The target is a bulb-type lectin domain-containing protein from Streptomyces.

Target sequence, possibly a single domain: MEPDSHRTRRAPTGTVIAGTHVFRAGQPARAGAASVSVEPDGNFVVRDGSGVVRWAANTASLADRAVFQADGNLVVVASDGTTVWQSGTAGHPGAELVLQESGRLLITSVSGSVLWSGGVLA

Starting nanobody, numbered sequentially like the target: QVQLVESGGGVVQPGRSLRLSCAASGSLSSLLGTGWYRQAPGKQRELVASIQIYDGSTNYADSVKGRFTISRDNSKNTMYLQMNSLKPEDTAVYYCYAVVSTSPSSRRAKTKAYWGQGTQVTVSS

Predicted structure:
């Protein structure tokens, strides 16, 4: 049994984040035992249920937080607000960020199209 | 245990091109990503371009899109940054970086970043 936040919902294969969401250090999002989080070493990382890194932004120790924005962009920022990585998916209001239990991270449009994926395609 | 050595910096006029190289050596078997950050005087390091190792995808700062191209030669463990249409605003020290997984199969594995010493790029008339 997995806890949900009030801004996320469970789906058959993962956890869906709809709307603006901020990932602060120590505050992972989870789908089963898989997670996505800003880690203490300054990276933004997806791990599967075994803890194996499946995707990372590889932000060179600079990440302070990650933000999924209402315009559909996922950005990782340093402490001064400088963008150090982005998904490049701005211009898609209503997009959702989906973490799958396999450790795959997706951004999907309102029509369900995959706009961006972090990690290996299923 | 990763060493990174940048080269190719210099002084050029606006509108000209430079190509930076980054030679990597050491313990590279767990490499996750690599790329370039730059730092102008009085500013923090900012993204220029990066490559994810597992799928080759690239990321660019908006200020360099269409002008800079990052590429990697896997056979030489060397990464390149082609910088076209250079502007005075591109003046900075350019740092190559690499991120590795410390124990990729461990539940407690972390990532670690390594940086080169930097190479100066100066764009001035």
């Amino acid at each position: 049994m997995e806890p949900d936040s009030h801004r996320t919902r469970r789906a058959p294969t993962g956890t869906v984040i709809a709307g603006t969401h901020v990932f602060r250090a120590g505050q992972p999002a989870r789908a089963g035992a898989a997670s996505v989080s800003v880690e203490p070493d300054g990276n933004f990382v997806v791990r599967d249920g075994s803890g194996v890194v499946r995707w990372a932004a590889n932000t060179a120790s600079l990440a302070d937080r990650a933000v999924f924005q209402a315009d559909g962009n996922l950005v990782v920022v340093a402490s001064d607000g400088t963008t150090v990585w982005q998904s490049g998916t701005a211009g898609h209001p209503g997009a959702e960020l989906v973490l799958q239990e396999s450790g795959r991270l997706l951004i999907t449009s309102v029509s369900g199209s995959v706009l961006w994926s972090g990690g290996v395609l299923a | 245990q990763v060493q990174l050595v940048e080269s190719g910096g210099g002084v050029v006029q606006p509108g000209r091109s430079l190509r930076l190289s980054c030679a990597a050596s050491g313990s590279l078997s767990s490499l996750l990503g690599t790329g370039w950050y730059r730092q102008a005087p009085g500013k923090q390091r900012e993204l220029v371009a990066s490559i994810q190792i597992y799928d080759g995808s690239t990321n660019y700062a908006d200020s360099v899109k269409g002008r800079f191209t990052i590429s990697r030669d896997n056979s030489k463990n060397t990464m390149y940054l082609q910088m076209n249409s250079l502007k005075p605003e591109d003046t900075a020290v350019y740092y190559c970086y690499a991120v590795v997984s410390t124990s990729p199969s461990s539940r407690r594995a972390k990532t670690k970043a390594y940086w080169g010493q930097g190479t100066q790029v100066t764009v001035s008339s």

All structures and binding outcomes described here are computational estimates, and none has been measured.

The first round mutates CDR1 leucine 32 to tyrosine. The leucine rests against target Val53, and its backbone hydrogen-bonds to target Asn58. The mutation is predicted to be neutral and is not kept. Tyrosine preserves both interactions, so its larger ring appears to add little.

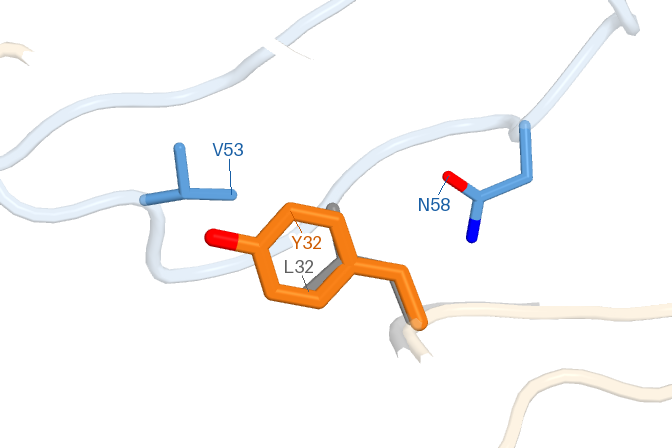
Leucine 32 to tyrosine beside target Val53 and Asn58, with the old side chain gray, the new one orange and target residues blue. Here and below, any dashes link polar atoms that lie close in one sampled model; the text goes by what most predictions agree on, which may be fewer bonds.

The second round changes tyrosine 97 to proline and alanine 109 to serine, both in CDR3. Tyr97 touches target Ala60 and hydrogen-bonds to the target's Asn58 backbone, while the Ala109 backbone bonds to target Arg47. Affinity is expected to stay about the same, and neither mutation is retained. Proline loses the hydrogen bond but still meets Ala60, and serine keeps the backbone bond. New framework bonds to target Thr83 and Gln86 may offset the loss.

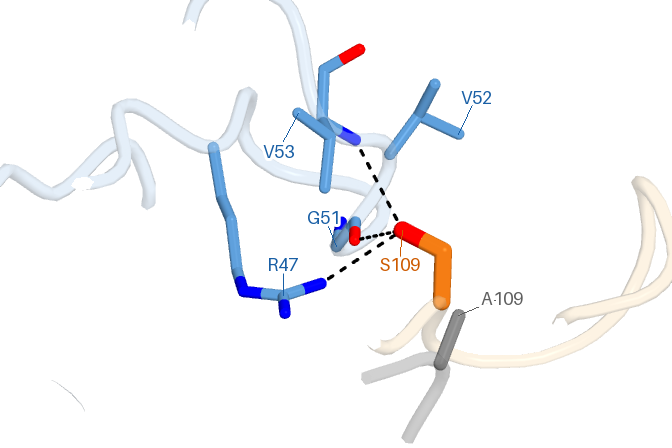
Alanine 109 to serine, with target Arg47, Gly51, Val52 and Val53.

Next come CDR2 tyrosine 54 to phenylalanine and CDR3 proline 104 to glutamine. Tyr54 lies against target Trp55, Gly119 and Val120 and bonds to the Gly119 backbone; Pro104 only grazes target Val52. The pair is predicted to leave binding essentially unchanged and is set aside. Phenylalanine keeps the packing and adds target Arg54, while glutamine finds no lasting partner. The lost hydroxyl bond therefore seems dispensable.

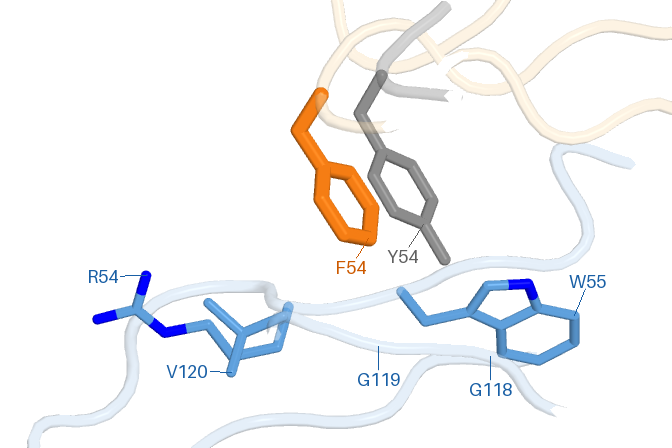
Tyrosine 54 to phenylalanine, with target Arg54, Trp55, Gly119 and Val120.

Round four mutates alanine 113 to glutamine, at a CDR3 position that sits against target Ala60. This is expected to reduce affinity, so the starting sequence stands. The mutant cannot be placed reliably on the target, leaving its contacts unknown. A long polar side chain may fit poorly where a methyl group suffices.

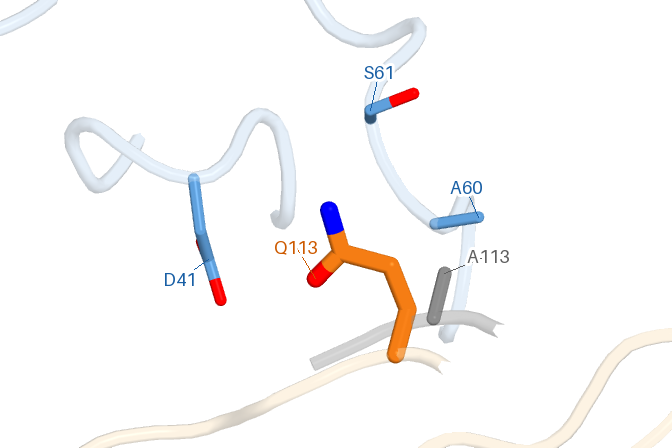
Alanine 113 to glutamine, with target Asp41, Ala60 and Ser61.

The fifth round combines serine 106 to arginine with alanine 109 to tyrosine in CDR3. Ser106 has only a marginal contact with target Gly51, and Ala109 has its backbone bond to target Arg47. Together they are predicted to improve binding, and this becomes the best design so far.

The nanobody shifts on the target. Arg106 meets target Val52 and Leu121, pairs backbone to backbone with target Val53, and also bonds through its side chain to the Val53 and Leu121 backbones, despite the like charge of target Arg54 nearby. Tyr109 covers target Val53 and Ala56 and hydrogen-bonds to target Asn58, which loses its bond to the binder's Leu32 backbone. The loop plausibly benefits from burying nonpolar surface while satisfying polar groups, although this round cannot separate the two mutations.

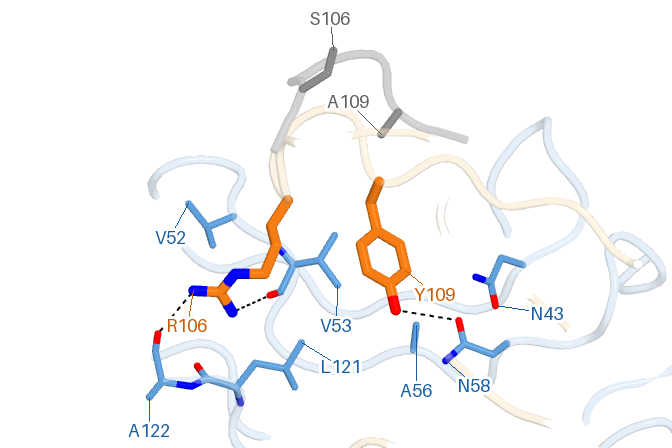
Serine 106 to arginine and alanine 109 to tyrosine, with the old binder laid onto the new pose near target Val52, Val53, Ala56, Asn58 and Leu121.

On this background, round six mutates tyrosine 109 to tryptophan, replacing the ring that contacts target Val53, Ala56 and Asn58. The change is predicted to be deleterious, and tyrosine stays. Tryptophan retains the packing against Val53 and Ala56 but not the Asn58 bond, and a framework bond to target Thr82 also disappears. A large aromatic surface alone is apparently insufficient.

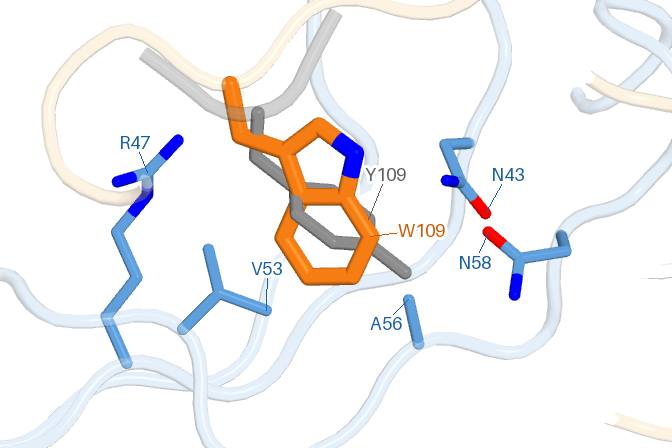
Tyrosine 109 to tryptophan, with target Val53, Ala56 and Asn58.

Round seven changes CDR1 glycine 33 to asparagine and CDR3 proline 104 to serine. Neither residue is in stable contact with the target at this stage. The combination is expected to enhance affinity, and both mutations join the best design so far. Asn33 now leans against target Asn58, Ser104 remains free, and binder residues 54 and 106 lose their packing against target Leu121. The added contact may help, as may altered loop flexibility, but neither mutation is tested alone.

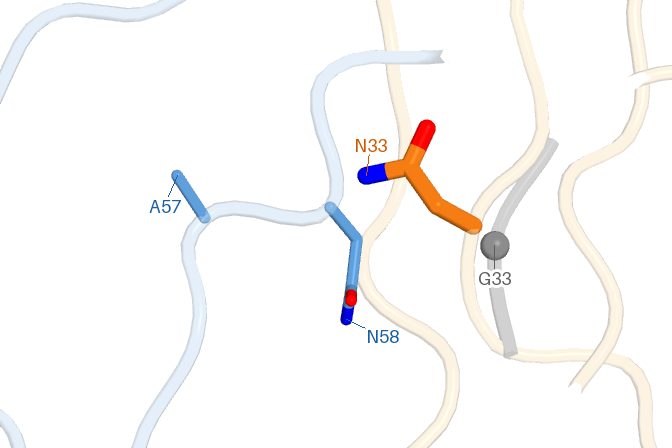
Glycine 33 to asparagine, with target Ala57 and Asn58.

The eighth round pairs arginine 106 to glutamate with tyrosine 109 to alanine. Arg106 touches target Val52 and bonds to target Val53 close to target Arg54, while Tyr109 spans target Val53, Ala56 and Asn58. Binding is predicted to be severely impaired, and the pair is discarded. Glutamate removes the like-charge pairing and keeps the Val52 contact and backbone bond, but loses the side-chain bond. Alanine merely brushes target Arg47 and Val53. Any electrostatic relief seems outweighed by the lost interactions.

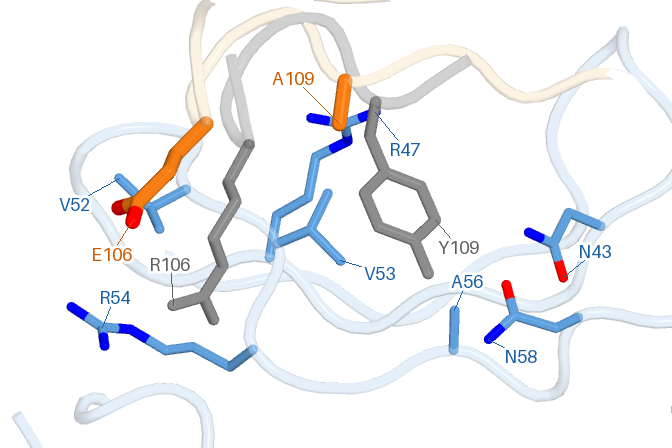
Arginine 106 to glutamate and tyrosine 109 to alanine, with target Val52, Val53, Arg54, Ala56 and Asn58.

In round nine, the CDR3 mutations are arginine 108 to glutamine and alanine 113 to phenylalanine. Arg108 skims target Arg47, and Ala113 adjoins target Ala60. They are expected to reduce affinity sharply and are not adopted. Gln108 makes no persistent contact, whereas Phe113 reaches both Ala60 and target Leu62. The contacts do not explain the decline. Given the earlier glutamine result, position 113 may tolerate bulk poorly, though the change at 108 could contribute.

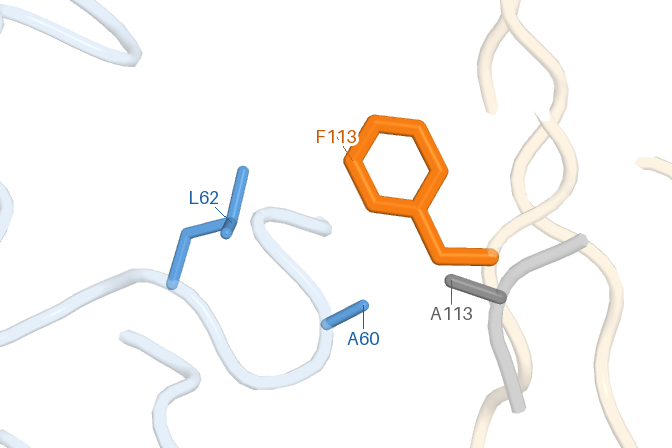
Alanine 113 to phenylalanine, with target Ala60 and Leu62.

The tenth round mutates arginine 107 to alanine and tyrosine 109 to alanine. In CDR3, Arg107 bonds through its backbone to target Arg47 and through its side chain to the target's Ser50 backbone; Tyr109 engages target Val53, Ala56 and Asn58. This is predicted to be strongly deleterious, so both residues stay. The Arg47 bond survives, but the Ser50 bond and the tyrosine's packing and bonding are gone, and binder Arg106 loses its backbone pairing with Val53. Shortening both side chains probably loosens the loop as a whole.

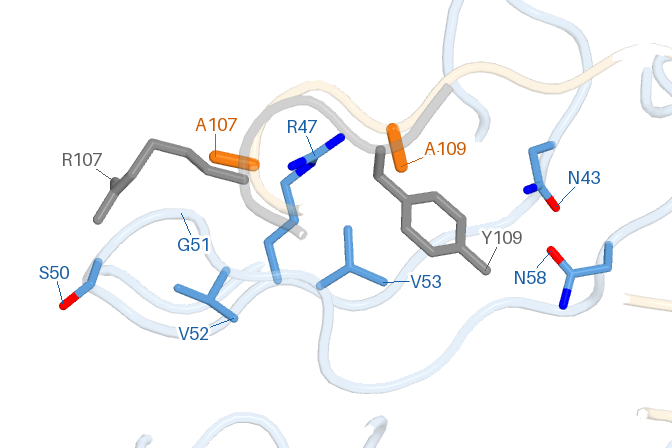
Arginine 107 to alanine and tyrosine 109 to alanine, with target Arg47, Ser50, Val53 and Asn58.

Round eleven tests tyrosine 109 to leucine alone, at the same site against target Val53, Ala56 and Asn58. Leucine is predicted to impair binding and is not kept. It holds only Val53, suggesting that hydrophobicity cannot substitute for the tyrosine's reach and hydroxyl group.

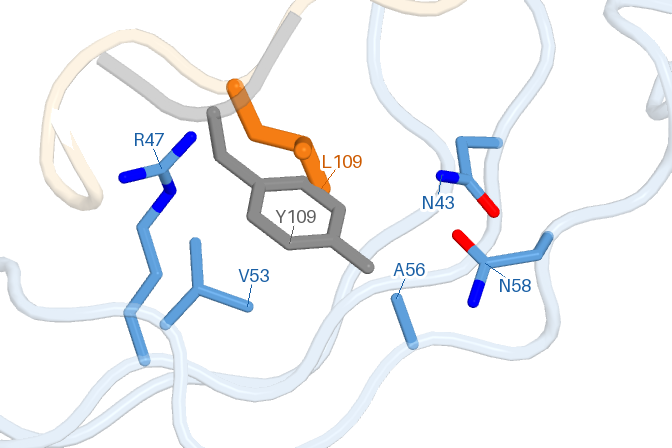
Tyrosine 109 to leucine, with target Val53, Ala56 and Asn58.

The twelfth round introduces arginine 106 to aspartate and arginine 108 to glycine. The former residue contacts target Val52 and bonds to target Val53, and the latter lightly touches target Arg47. Affinity is expected to fall, and both arginines remain. Aspartate keeps Val52 but loses its hydrogen bonding to Val53, and glycine has no regular partner. Again, an acidic residue near target Arg54 brings no evident benefit, although glycine may also make the loop too flexible.

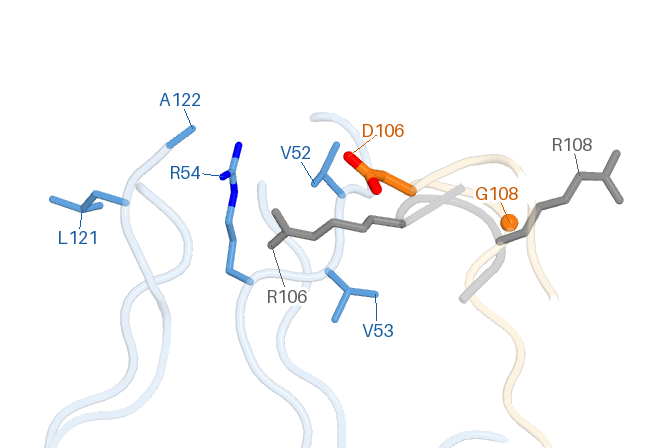
Arginine 106 to aspartate and arginine 108 to glycine, with target Val52, Val53 and Arg54.

Round thirteen changes arginine 106 to proline and tyrosine 109 to phenylalanine, residues that hydrogen-bond to target Val53 and Asn58, respectively. The pair is predicted to impair binding greatly and is dropped. Packing against target Val52, Val53 and Ala56 persists, but those hydrogen bonds vanish, as does the one between binder Arg107 and target Arg47. Proline lacks a backbone NH and phenylalanine a hydroxyl, so the loop probably needs polar anchoring as well as packing.

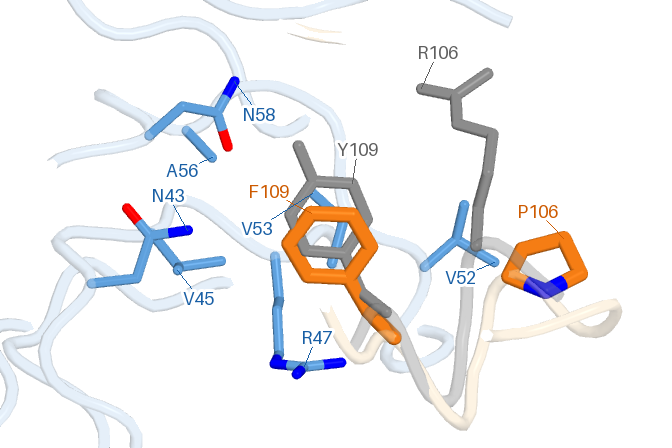
Arginine 106 to proline and tyrosine 109 to phenylalanine, with target Arg47, Val52, Val53, Ala56 and Asn58.

Round fourteen combines tyrosine 54 to valine with tyrosine 109 to tryptophan. Tyr54 now hydrogen-bonds to target Trp55, while Tyr109 holds target Val53, Ala56 and Asn58. The combination is predicted to be deleterious, and the best design so far is unchanged. Valine touches target Leu121, and tryptophan retains only Val53. Since tryptophan alone was already unfavorable in the predictions, it may account for the result.

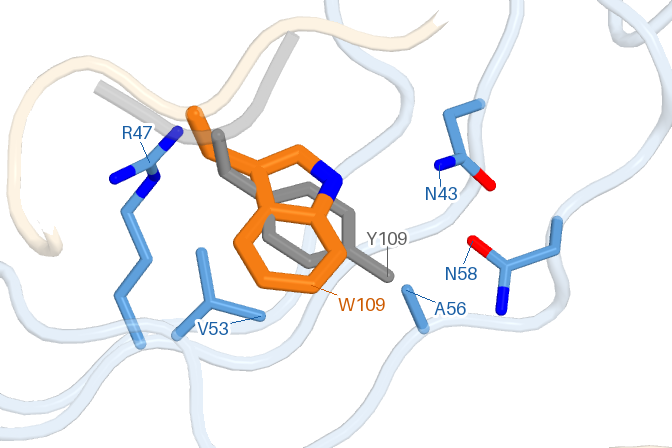
Tyrosine 109 to tryptophan, with target Arg47, Val53, Ala56 and Asn58.

The fifteenth round mutates tyrosine 54 to glutamate, replacing the CDR2 residue bonded to target Trp55. This is expected to enhance affinity and is carried forward. Glutamate makes no consistent target contact, and binder Arg106 no longer lies close to target Arg54. Reduced repulsion could contribute, but no new contact explains the gain.

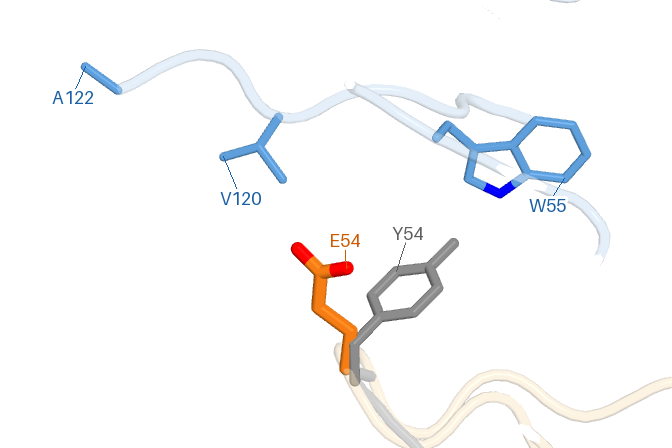
Tyrosine 54 to glutamate, with target Trp55, Val120 and Ala122.

Round sixteen pairs CDR2 asparagine 59 to aspartate with CDR3 lysine 110 to phenylalanine. Asn59 lies against target Trp85 and Gln86 and bonds to the Gln86 backbone; Lys110 just reaches target Asp41. A large reduction in affinity is predicted, and neither is retained. Aspartate keeps the Gln86 interactions but loses Trp85, while phenylalanine only grazes Asp41. Placing a negative charge beside the tryptophan, or removing a positive one near Asp41, could be responsible.

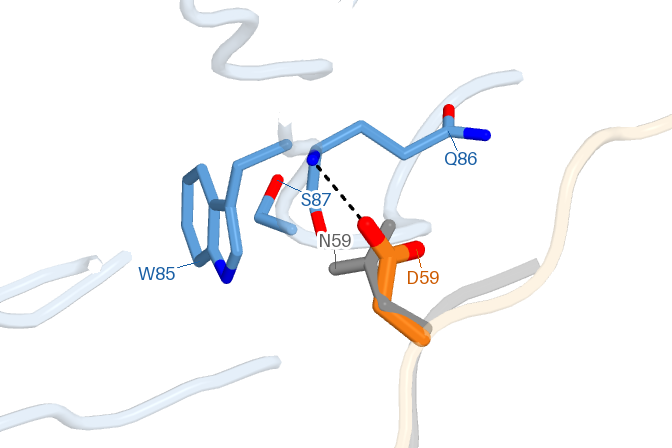
Asparagine 59 to aspartate, with target Trp85, Gln86 and Ser87.

The best design overall comes from round fifteen and is predicted to bind far better than the starting nanobody, with a confidently modelled interface. It carries glycine 33 to asparagine, tyrosine 54 to glutamate, proline 104 to serine, serine 106 to arginine and alanine 109 to tyrosine.

Its sequence is: QVQLVESGGGVVQPGRSLRLSCAASGSLSSLLNTGWYRQAPGKQRELVASIQIEDGSTNYADSVKGRFTISRDNSKNTMYLQMNSLKPEDTAVYYCYAVVSTSSSRRRYKTKAYWGQGTQVTVSS

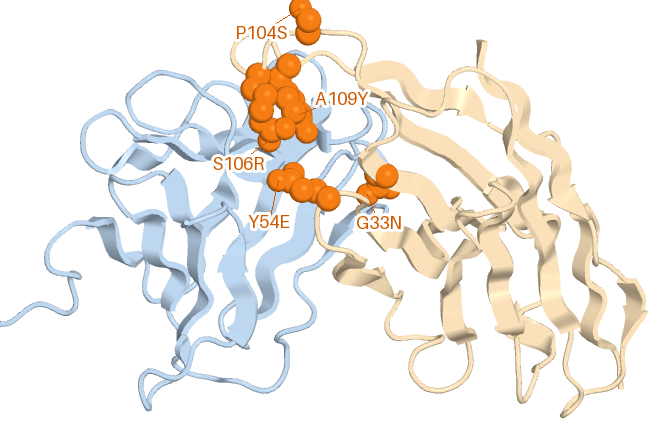
The whole final complex, with the target pale blue, the binder pale orange and side chains that differ from the start as orange spheres.

The predictions favor a binder whose CDR3 combines packing with hydrogen bonding along the target's Val52 to Asn58 stretch. Position 109 has the clearest preference: tyrosine covers target Val53 and Ala56 and bonds to Asn58, which neither tryptophan nor leucine matches. Arginines at 106 and 107, which reach the target backbone at Val53 and Ser50, are also favored, although the evidence comes from paired mutations. Binder Leu32, Asn33, Gln52 and Val99 surround target Asn58, neutral Asn59 meets target Trp85 and Gln86, and the framework contacts target Leu62, Asp80, Thr82, Val84 and Gln86.

Position 113 appears best kept small against target Ala60, while position 54 favors glutamate over tyrosine without needing a direct contact. The predictions argue against shortening Tyr109 or losing its hydrogen bond, and more tentatively against acidic residues or proline at 106 and against combining aspartate at 59 with phenylalanine at 110.